Redesigning a minibinder for a bacterial cupin domain protein

The target is a bacterial cupin domain protein, possibly one domain of a longer chain. Its sequence: MKTLNSVFTLVLSSVSVLGLSQMSYSATEDQTPPQMQVMPAGSIPSQTAPSQYFSGQAPRLDMSVSTREAPSRLSMASVSFEPSARSNWHTHPAGQMLIVTAGQGYVQSEGGEKITINPGDMVWTPAGVKHWHGATEKNAMTHLAIQESVDGKNVNWLEPVTDAQYAQSKD

The site combines a hydrophobic helix near the target's N-terminus with loops and short stretches of strand. The binder has 76 residues in three helices. Its starting sequence: SDEIEEQIIEMQKQVVALIEKNPDKADEILDNFFRSLKAYLQMFFGGDDNAEKIDKFVESEKKKAKKQLREEKKKQ

The two are predicted to dock like this:
């Protein structure tokens, strides 16, 4: 049974090995009051997204973080698509803000027009609106994705965007 | 799930490398790892009614990692 439980055991093993050989004393204890934190460039691990939720090359995720301080429910990532790569159709229970930072992409809501998006563009997709986003046929695209969780959920993944749907201007 | 496990392992390797380069910032680096792990799991597992499980798992593993870090420091 490959469950979340079996996958999560690996986190402890890696930290335990590191803790034995490399640690020095820190003056800070975890009991301090909440404080502003700077997360330096390069200090957040990157990942490749699971391929099942994307068509084409699964995107790279950078700066992927979630807040833990109630009442905040914010999460974000920088998502980099290769040409022709795109998400499945999906919804967000509290909506999603995209900010294009590089390249050229598409967004489309169910039943709507496919819209080309460029660096500096912002896309607000309201809660429950079925949509997709990704790169154009010829250009990679990077955007920030910013969303909130509702009851711990921030996305509902649906079916793939087929090659035919991707190619057409109207859903 | 094998693909997600591979990415969690890759995240762990990146975090270990960061702590090795910056041992005095180990607590901060662990905090950032668990924020990133939570975001990744929520993005890709959250739609299956796993939200509470994800929150409890991440918090539990963070506490274990922080406790182990303090215990290893005492052995010096």
């Amino acid at each position: 049974m490959k469950t979340l439980n079996s996958v999560f055991t690996l986190v402890l093993s890696s930290v335990s090995v590191l803790g034995l050989s490399q640690m020095s004393y820190s003056a800070t204890e975890d009991q301090t009051p909440p404080q502003m934190q700077v997360m330096p460039a390069g200090s957040i691990p990157s990942q490749t997204a699971p391929s099942q939720y994307f068509s084409g090359q699964a995107p790279r995720l950078d700066m992927s973080v979630s807040t833990r301080e109630a009442p905040s429910r914010l999460s974000m990532a920088s998502v980099s698509f290769e040409p022709s790569a795109r998400s499945n159709w999906h919804t967000h229970p509290a909506g999603q803000m995209l900010i294009v930072t590089a390249g050229q992409g598409y967004v489309q809501s169910e039943g709507g027009e496919k819209i080309t998006i460029n660096p500096g563009d912002m896309v607000w997709t309201p809660a429950g609106v079925k949509h997709w986003h990704g790169a154009t046929e010829k250009n990679a695209m990077t955007h920030l994705a910013i969303q909130e969780s509702v009851d711990g959920k921030n996305v509902n993944w649906l079916e793939p965007v087929t090659d035919a749907q991707y190619a057409q201007s109207k859903d | 799930s094998d693909e997600i496990e591979e990415q969690i392992i890759e995240m762990q390797k990146q975090v270990v490398a960061l702590i090795e380069k910056n041992p005095d910032k180990a607590d901060e680096i662990l905090d950032n790892f668990f924020r990133s792990l939570k975001a990744y799991l929520q993005m890709f597992f959250g739609g299956d009614d796993n939200a509470e499980k994800i929150d409890k798992f991440v918090e539990s593993e963070k506490k274990k990692a922080k406790k182990q870090l303090r215990e290893e420091k005492k052995k010096q």

Nothing here is measured experimentally: all structures and binding effects are computational predictions.

Initially, the binder's first helix runs along target Pro45 to Ser51, its second crosses target Ser64 to Ser66, and all three touch target Phe8. A script chooses mutations and applies them to the best design so far, the incumbent. Residues belong to the binder unless marked as the target's.

1. Problem: How does a design with Pro23 to Ser, Phe33 to Ile and Glu72 to Ile compare with the starting binder? Solution: Its predicted affinity falls far short, so the start remains the incumbent. Originally, Pro23 grazes target Gln22 from a loop, Phe33 rests against target Val11, and Glu72 meets target Leu20. The variant cannot be placed reliably on the target, so its contacts offer no explanation.

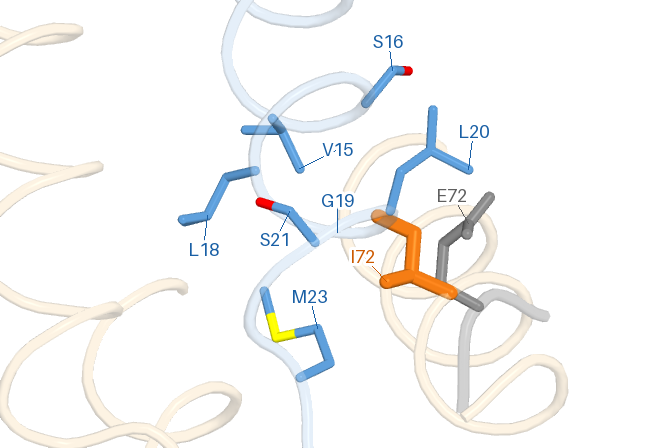
Glu72 to Ile, overlaid on the earlier pose near target Leu20 and Met23, with the old side chain gray, the new one orange and target residues blue. These views use one predicted model apiece and draw its polar contacts as dashes; the description keeps to bonds found in a majority of the models.

2. Problem: What's the verdict on Asp49 to Glu and Phe57 to Trp? Solution: Neutral, with predicted binding about the same, and neither is kept. Loop position 49 has no lasting target contact with either acid. In the third helix, the larger ring at 57 meets target Phe8 just as the smaller one does.

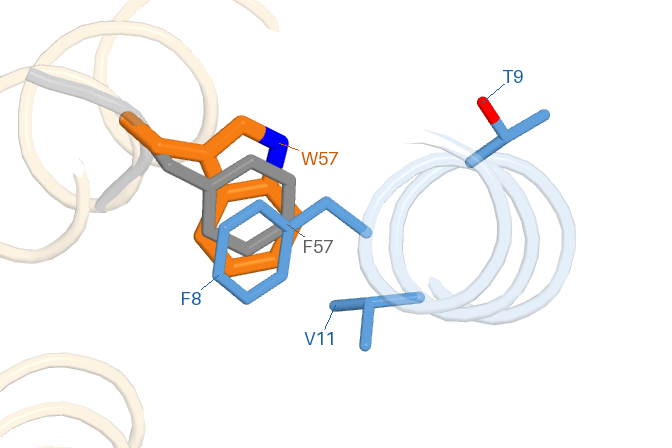
Phe57 to Trp beside target Phe8, Thr9 and Val11.

3. Problem: Would Arg35 to Asp compromise the binder's hold? Solution: Unlikely; the hold is predicted to tighten, and this becomes the incumbent. In the second helix, Arg35 hydrogen-bonds to target Gln37 and pairs with target Glu69. Asp35 keeps the backbone bond to target Ser66 but forms a salt bridge with target Arg68 instead. As the pose shifts, Asp31 joins that pairing, suggesting that an acidic patch suits this arginine.

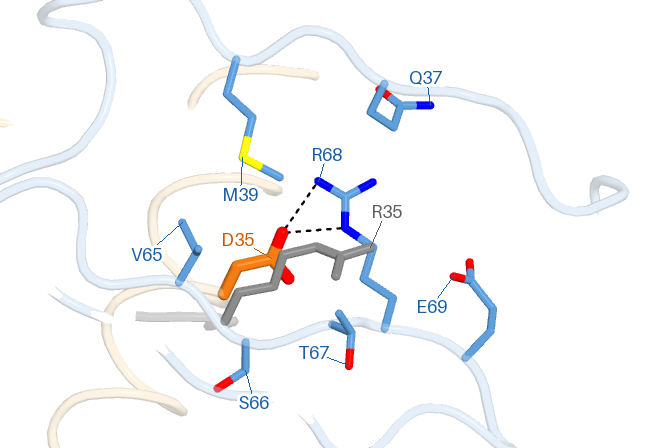
Arg35 to Asp among target Gln37, Ser66, Arg68 and Glu69.

4. Problem: How do Leu18 to Arg, Leu41 to Ile and Lys67 to Leu measure up against the incumbent? Solution: They fall short in predicted affinity and are dropped. Arg18 exchanges packing against target Ser43 for a hydrogen bond to the backbone of target Gly42. Ile41 still meets target Phe8, and position 67 stays uninvolved. Ile8 and Val15 lose hydrophobic contacts, which may outweigh the gains elsewhere.

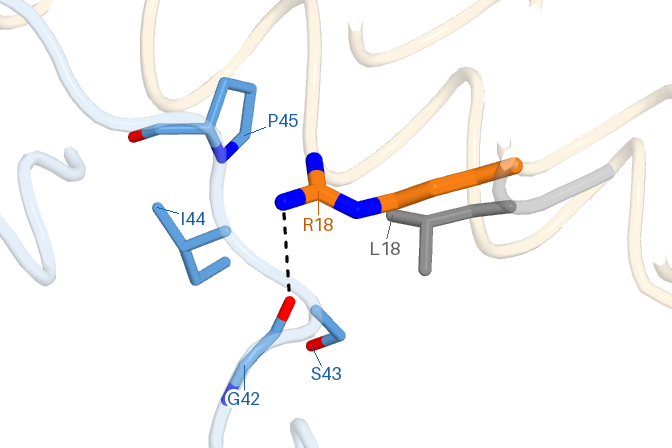
Leu18 to Arg along target Gly42 to Pro45.

5. Problem: What's the verdict on Gln14 to Val, Asp31 to Glu and Leu41 to Trp? Solution: Unfavourable, with far weaker predicted binding, so the incumbent stands. Val14 cannot make glutamine's hydrogen bond to the backbone of target Ser46, and Trp41 loses touch with target Phe8. Glu31 retains the salt bridge to target Arg68 but not the packing. Any of these losses could contribute.

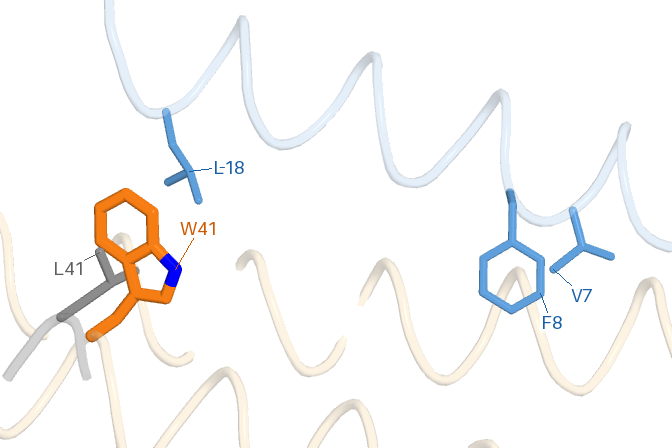
Leu41 to Trp with target Val7, Phe8 and Leu18.

6. Problem: Would Asp48 to Glu, Phe57 to Met and Lys62 to His loosen the hold? Solution: Probably not; the modelled hold is similar, and the incumbent stays. Position 48 still skims target Lys153, while Met57 trades target Phe8 for target Val15. His62 removes a positive charge near target Arg68, with no net benefit in this combination.

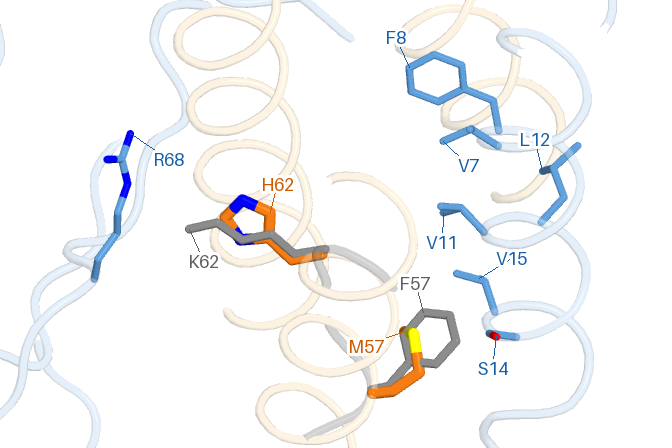
Phe57 to Met and Lys62 to His with target Phe8, Val15 and Arg68.

7. Problem: How does a design with Glu28 to Met and Lys73 to Arg compare? Solution: It outperforms the incumbent in predicted affinity and replaces it. Glu28 has no stable partner on the target, whereas Met28 settles against target Pro40. Neither residue at 73 makes steady contact. The new nonpolar packing is a plausible cause, though the mutations are not tested separately.

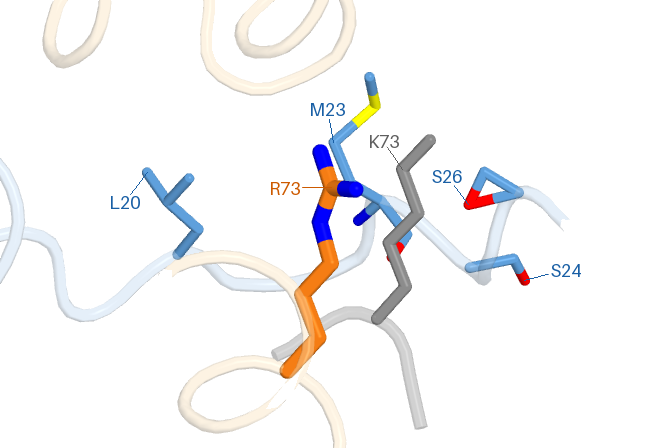
Lys73 to Arg with target Met23, Ser24 and Ser26.

8. Problem: What's the verdict on Leu18 to Met, Lys38 to Tyr and Phe44 to Ala? Solution: Favourable: predicted binding improves, and all three carry forward. Met18 adds contact with target Ile44. Tyr38 loses a hydrogen bond to target Thr67 but lies against target Ser66 and Arg68, where a ring may suit better than a positive charge. Ala44 surrenders extensive packing, including target Tyr53, Phe54 and Trp157, while keeping a backbone bond to that tyrosine. The pose shifts, and the alanine itself is not shown to help.

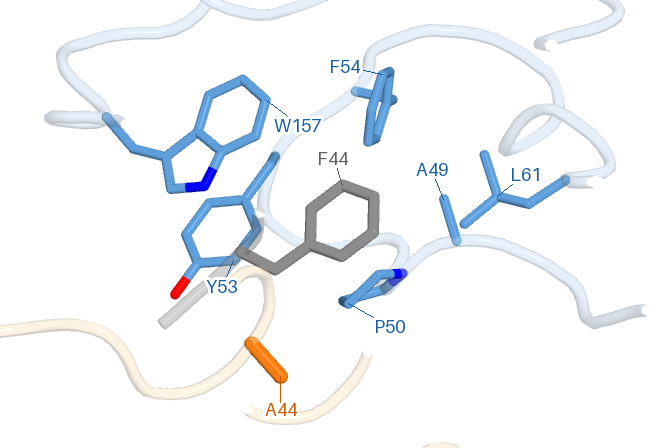
Phe44 to Ala among target Pro50, Tyr53, Phe54, Leu61 and Trp157.

9. Problem: Would Phe57 to Leu, Glu59 to Leu and Arg73 to Ala weaken the hold? Solution: Unlikely; it is predicted to stay level, and none is adopted. Leu57 keeps target Phe8 but loses target Val11, and Leu59 gives up a salt bridge to target Arg68. Arg73 by now touches target Tyr25 and bonds to target Ser26; alanine keeps only the former. The lost third-helix contacts appear replaceable.

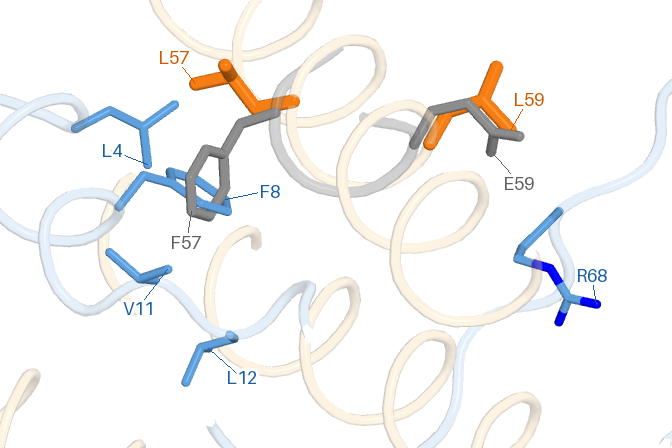
Phe57 to Leu and Glu59 to Leu with target Phe8, Val11 and Arg68.

10. Problem: How do Ile19 to Met, Asn32 to Gln and Asp35 to Tyr fare against the incumbent? Solution: They trail it in computed affinity and are discarded. Position 19 stays out of steady contact. The longer Gln32 loses asparagine's hydrogen bond to the backbone of target Ser43. Tyr35 adds contacts with target Met39, Thr67 and Glu69, yet Met18 and Met28 each lose packing. Shorter side chains may seat this helix better.

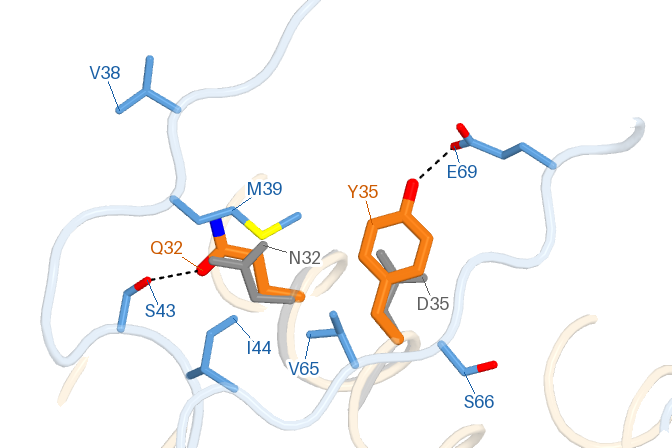
Asp35 to Tyr and Asn32 to Gln with target Met39, Ser43, Ser66 and Glu69.

11. Problem: What's the verdict on Asp2 to Lys, Glu59 to Lys and Arg73 to Met? Solution: Neutral in predicted binding, so the incumbent remains. Position 2 loses a marginal contact with target Lys2, and Met73 keeps target Tyr25 without bonding to target Ser26. Lys59 turns attraction to target Arg68 into a meeting of like charges, suggesting that this particular salt bridge contributes little.

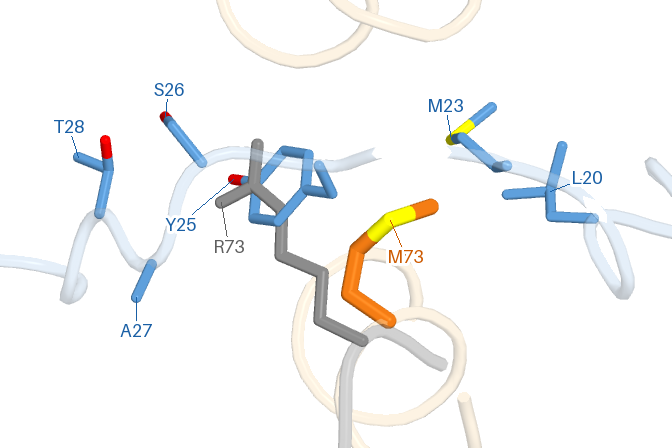
Arg73 to Met near target Tyr25 and Ser26.

12. Problem: Would Glu5 to Asp, Tyr40 to Phe and Glu72 to Gln compromise the hold? Solution: Unlikely; little change is expected, and none is retained. Without its hydroxyl, the ring at 40 loses a hydrogen bond to target Thr48. It also leaves target Leu61 but still covers target Gln47 and Pro50. Asp5 gains a salt bridge to target Lys2 and Gln72 bonds to target Ser21, possibly compensating.

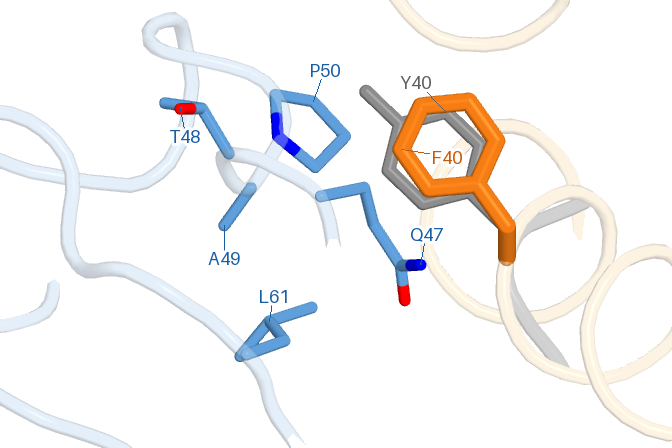
Tyr40 to Phe among target Gln47, Thr48, Pro50 and Leu61.

13. Problem: How does a design with Asp2 to Glu and Glu5 to Gln compare? Solution: It closely matches the incumbent's predicted affinity and is set aside. Asp2 brushes target Lys2, while Glu5 leans on target Lys2 and Leu10. Neither replacement holds a steady contact, so these positions early in the first helix seem peripheral.

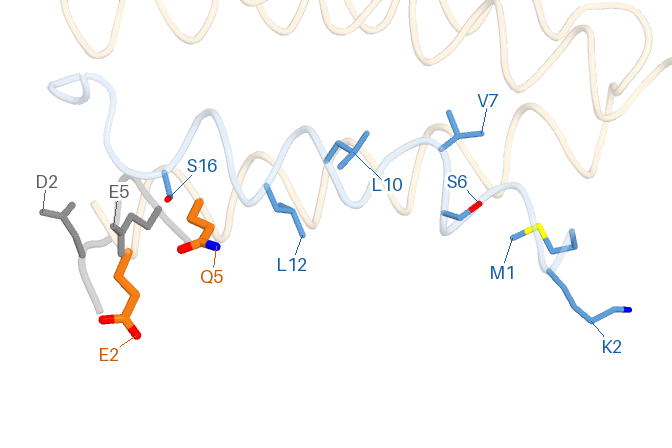
Glu5 to Gln and Asp2 to Glu with target Lys2, Val7 and Leu10.

14. Problem: What's the verdict on Ile29 to Tyr, Phe33 to Tyr and Lys62 to Glu? Solution: Favourable, with stronger predicted binding, making this the incumbent. Tyr29 reaches target Ser43 where isoleucine has no steady contact, and position 33 still only grazes target Pro45. Glu62 converts repulsion from target Arg68 into a salt bridge. The pose shifts, and Asp35 regains its own bridge to that arginine. Charge matching and new packing may both help.

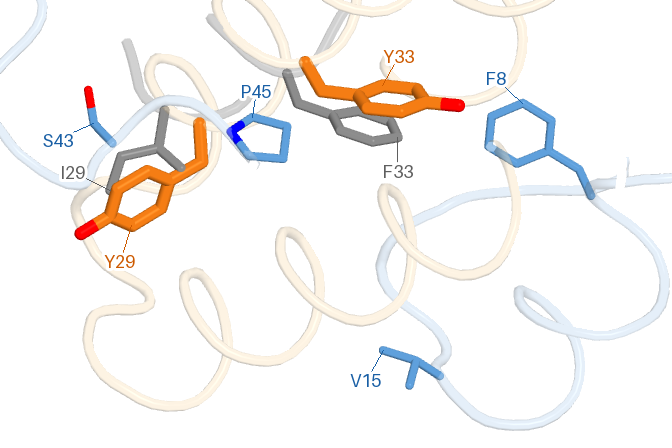
Phe33 to Tyr and Ile29 to Tyr with target Ser43 and Pro45.

15. Problem: Would Glu72 to Ala loosen the binder's grip? Solution: Unlikely; the computed grip is about the same, and Glu72 stays. Neither side chain, near the end of the third helix, engages the target consistently, so trimming it presumably removes little of value.

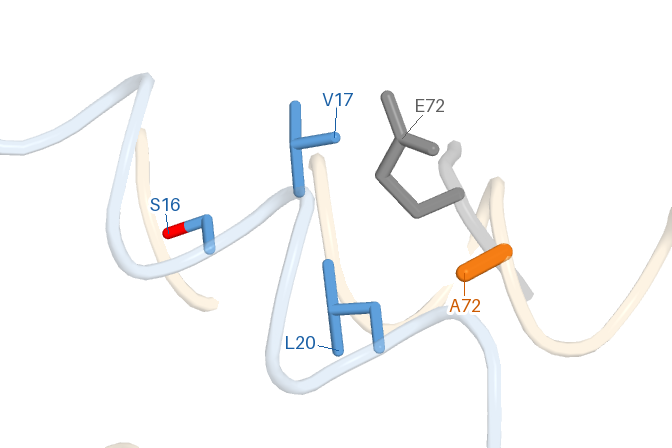
Glu72 to Ala with target Ser16, Val17 and Leu20.

16. Problem: How do Tyr33 to Glu, Ser36 to Met and Lys63 to Thr compare with the incumbent? Solution: Predicted affinity falls short, and they are dropped. Ser36 hydrogen-bonds to target Gln47 and Ser64, whereas Met36 offers only packing, against target Ile44, Pro45 and Gln47. Glu33 loses a faint contact with target Pro45, and position 63 remains uninvolved. The missing hydrogen bonds may be responsible, though a charge at 33 could also unsettle the binder.

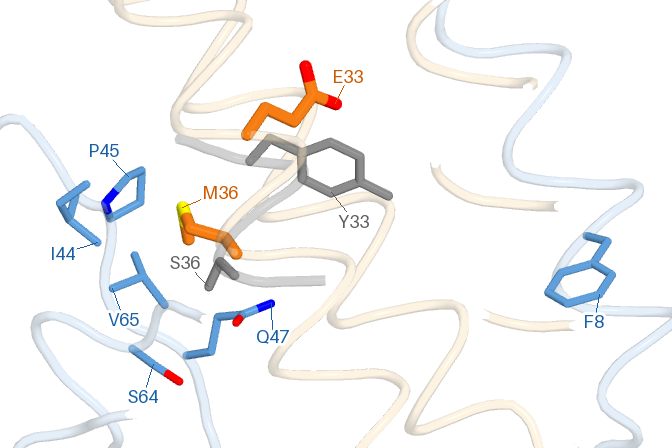
Ser36 to Met and Tyr33 to Glu with target Pro45, Gln47 and Ser64.

17. Problem: What's the verdict on Gln42 to Glu and Glu61 to Asn? Solution: Neutral; predicted binding is essentially unchanged, and neither is kept. Glu42 retains a hydrogen bond to target Asn154 and swaps those to target Ser66 and Gly152 for one to target Ser149. Position 61 goes from skimming target Phe8 to resting against it. In the shifted pose Ser36 loses its bonds to target Gln47, so gains and losses may cancel.

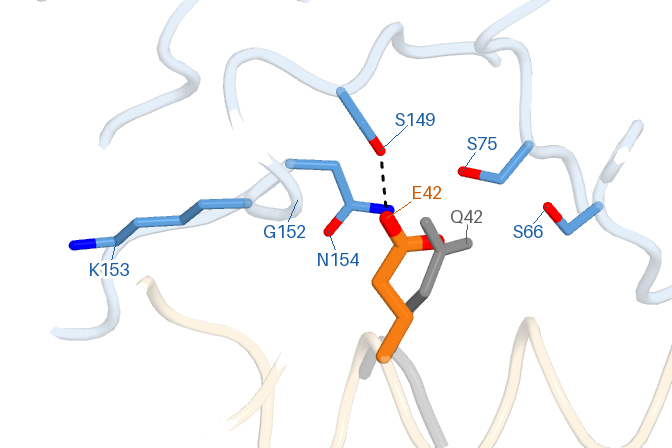
Gln42 to Glu among target Ser66, Ser149, Gly152 and Asn154.

The best overall is design 14, which has a confidently modelled interface and is predicted to bind far better than the start. It carries Met18, Met28, Tyr29, Tyr33, Asp35, Tyr38, Ala44, Glu62 and Arg73. Its sequence: SDEIEEQIIEMQKQVVAMIEKNPDKADMYLDNYFDSLYAYLQMAFGGDDNAEKIDKFVESEEKKAKKQLREERKKQ

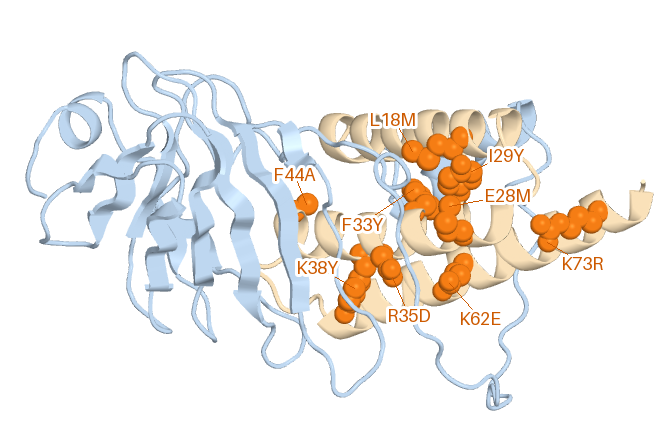
The final complex, with the target pale blue, the binder pale orange and side chains that differ from the start as orange spheres.

So what does this target want? The predictions favor an interface centred on the second helix, with acidic partners for target Arg68. Asp35 has the clearest support, as the only improvement made alone. Glu62 and the Tyr38 ring meet the same arginine, although charge at 59 seems unimportant. Along target Pro40 to Pro45, the favored designs offer methionine or aromatic packing from positions 18, 28 and 29, each introduced alongside other mutations.

The predictions also favor keeping compact hydrogen-bonding residues at 32 and 36, glutamine at 14, an aromatic at 33 and leucine at 41. Position 40 covers target Gln47 and Pro50 with either ring tried, while positions 2, 5 and 57 tolerate variety. Although the evidence comes from combined mutations, the predictions argue for avoiding extra bulk at 32 and 36, tyrosine at 35, arginine at 18 and loss of the ring at 33.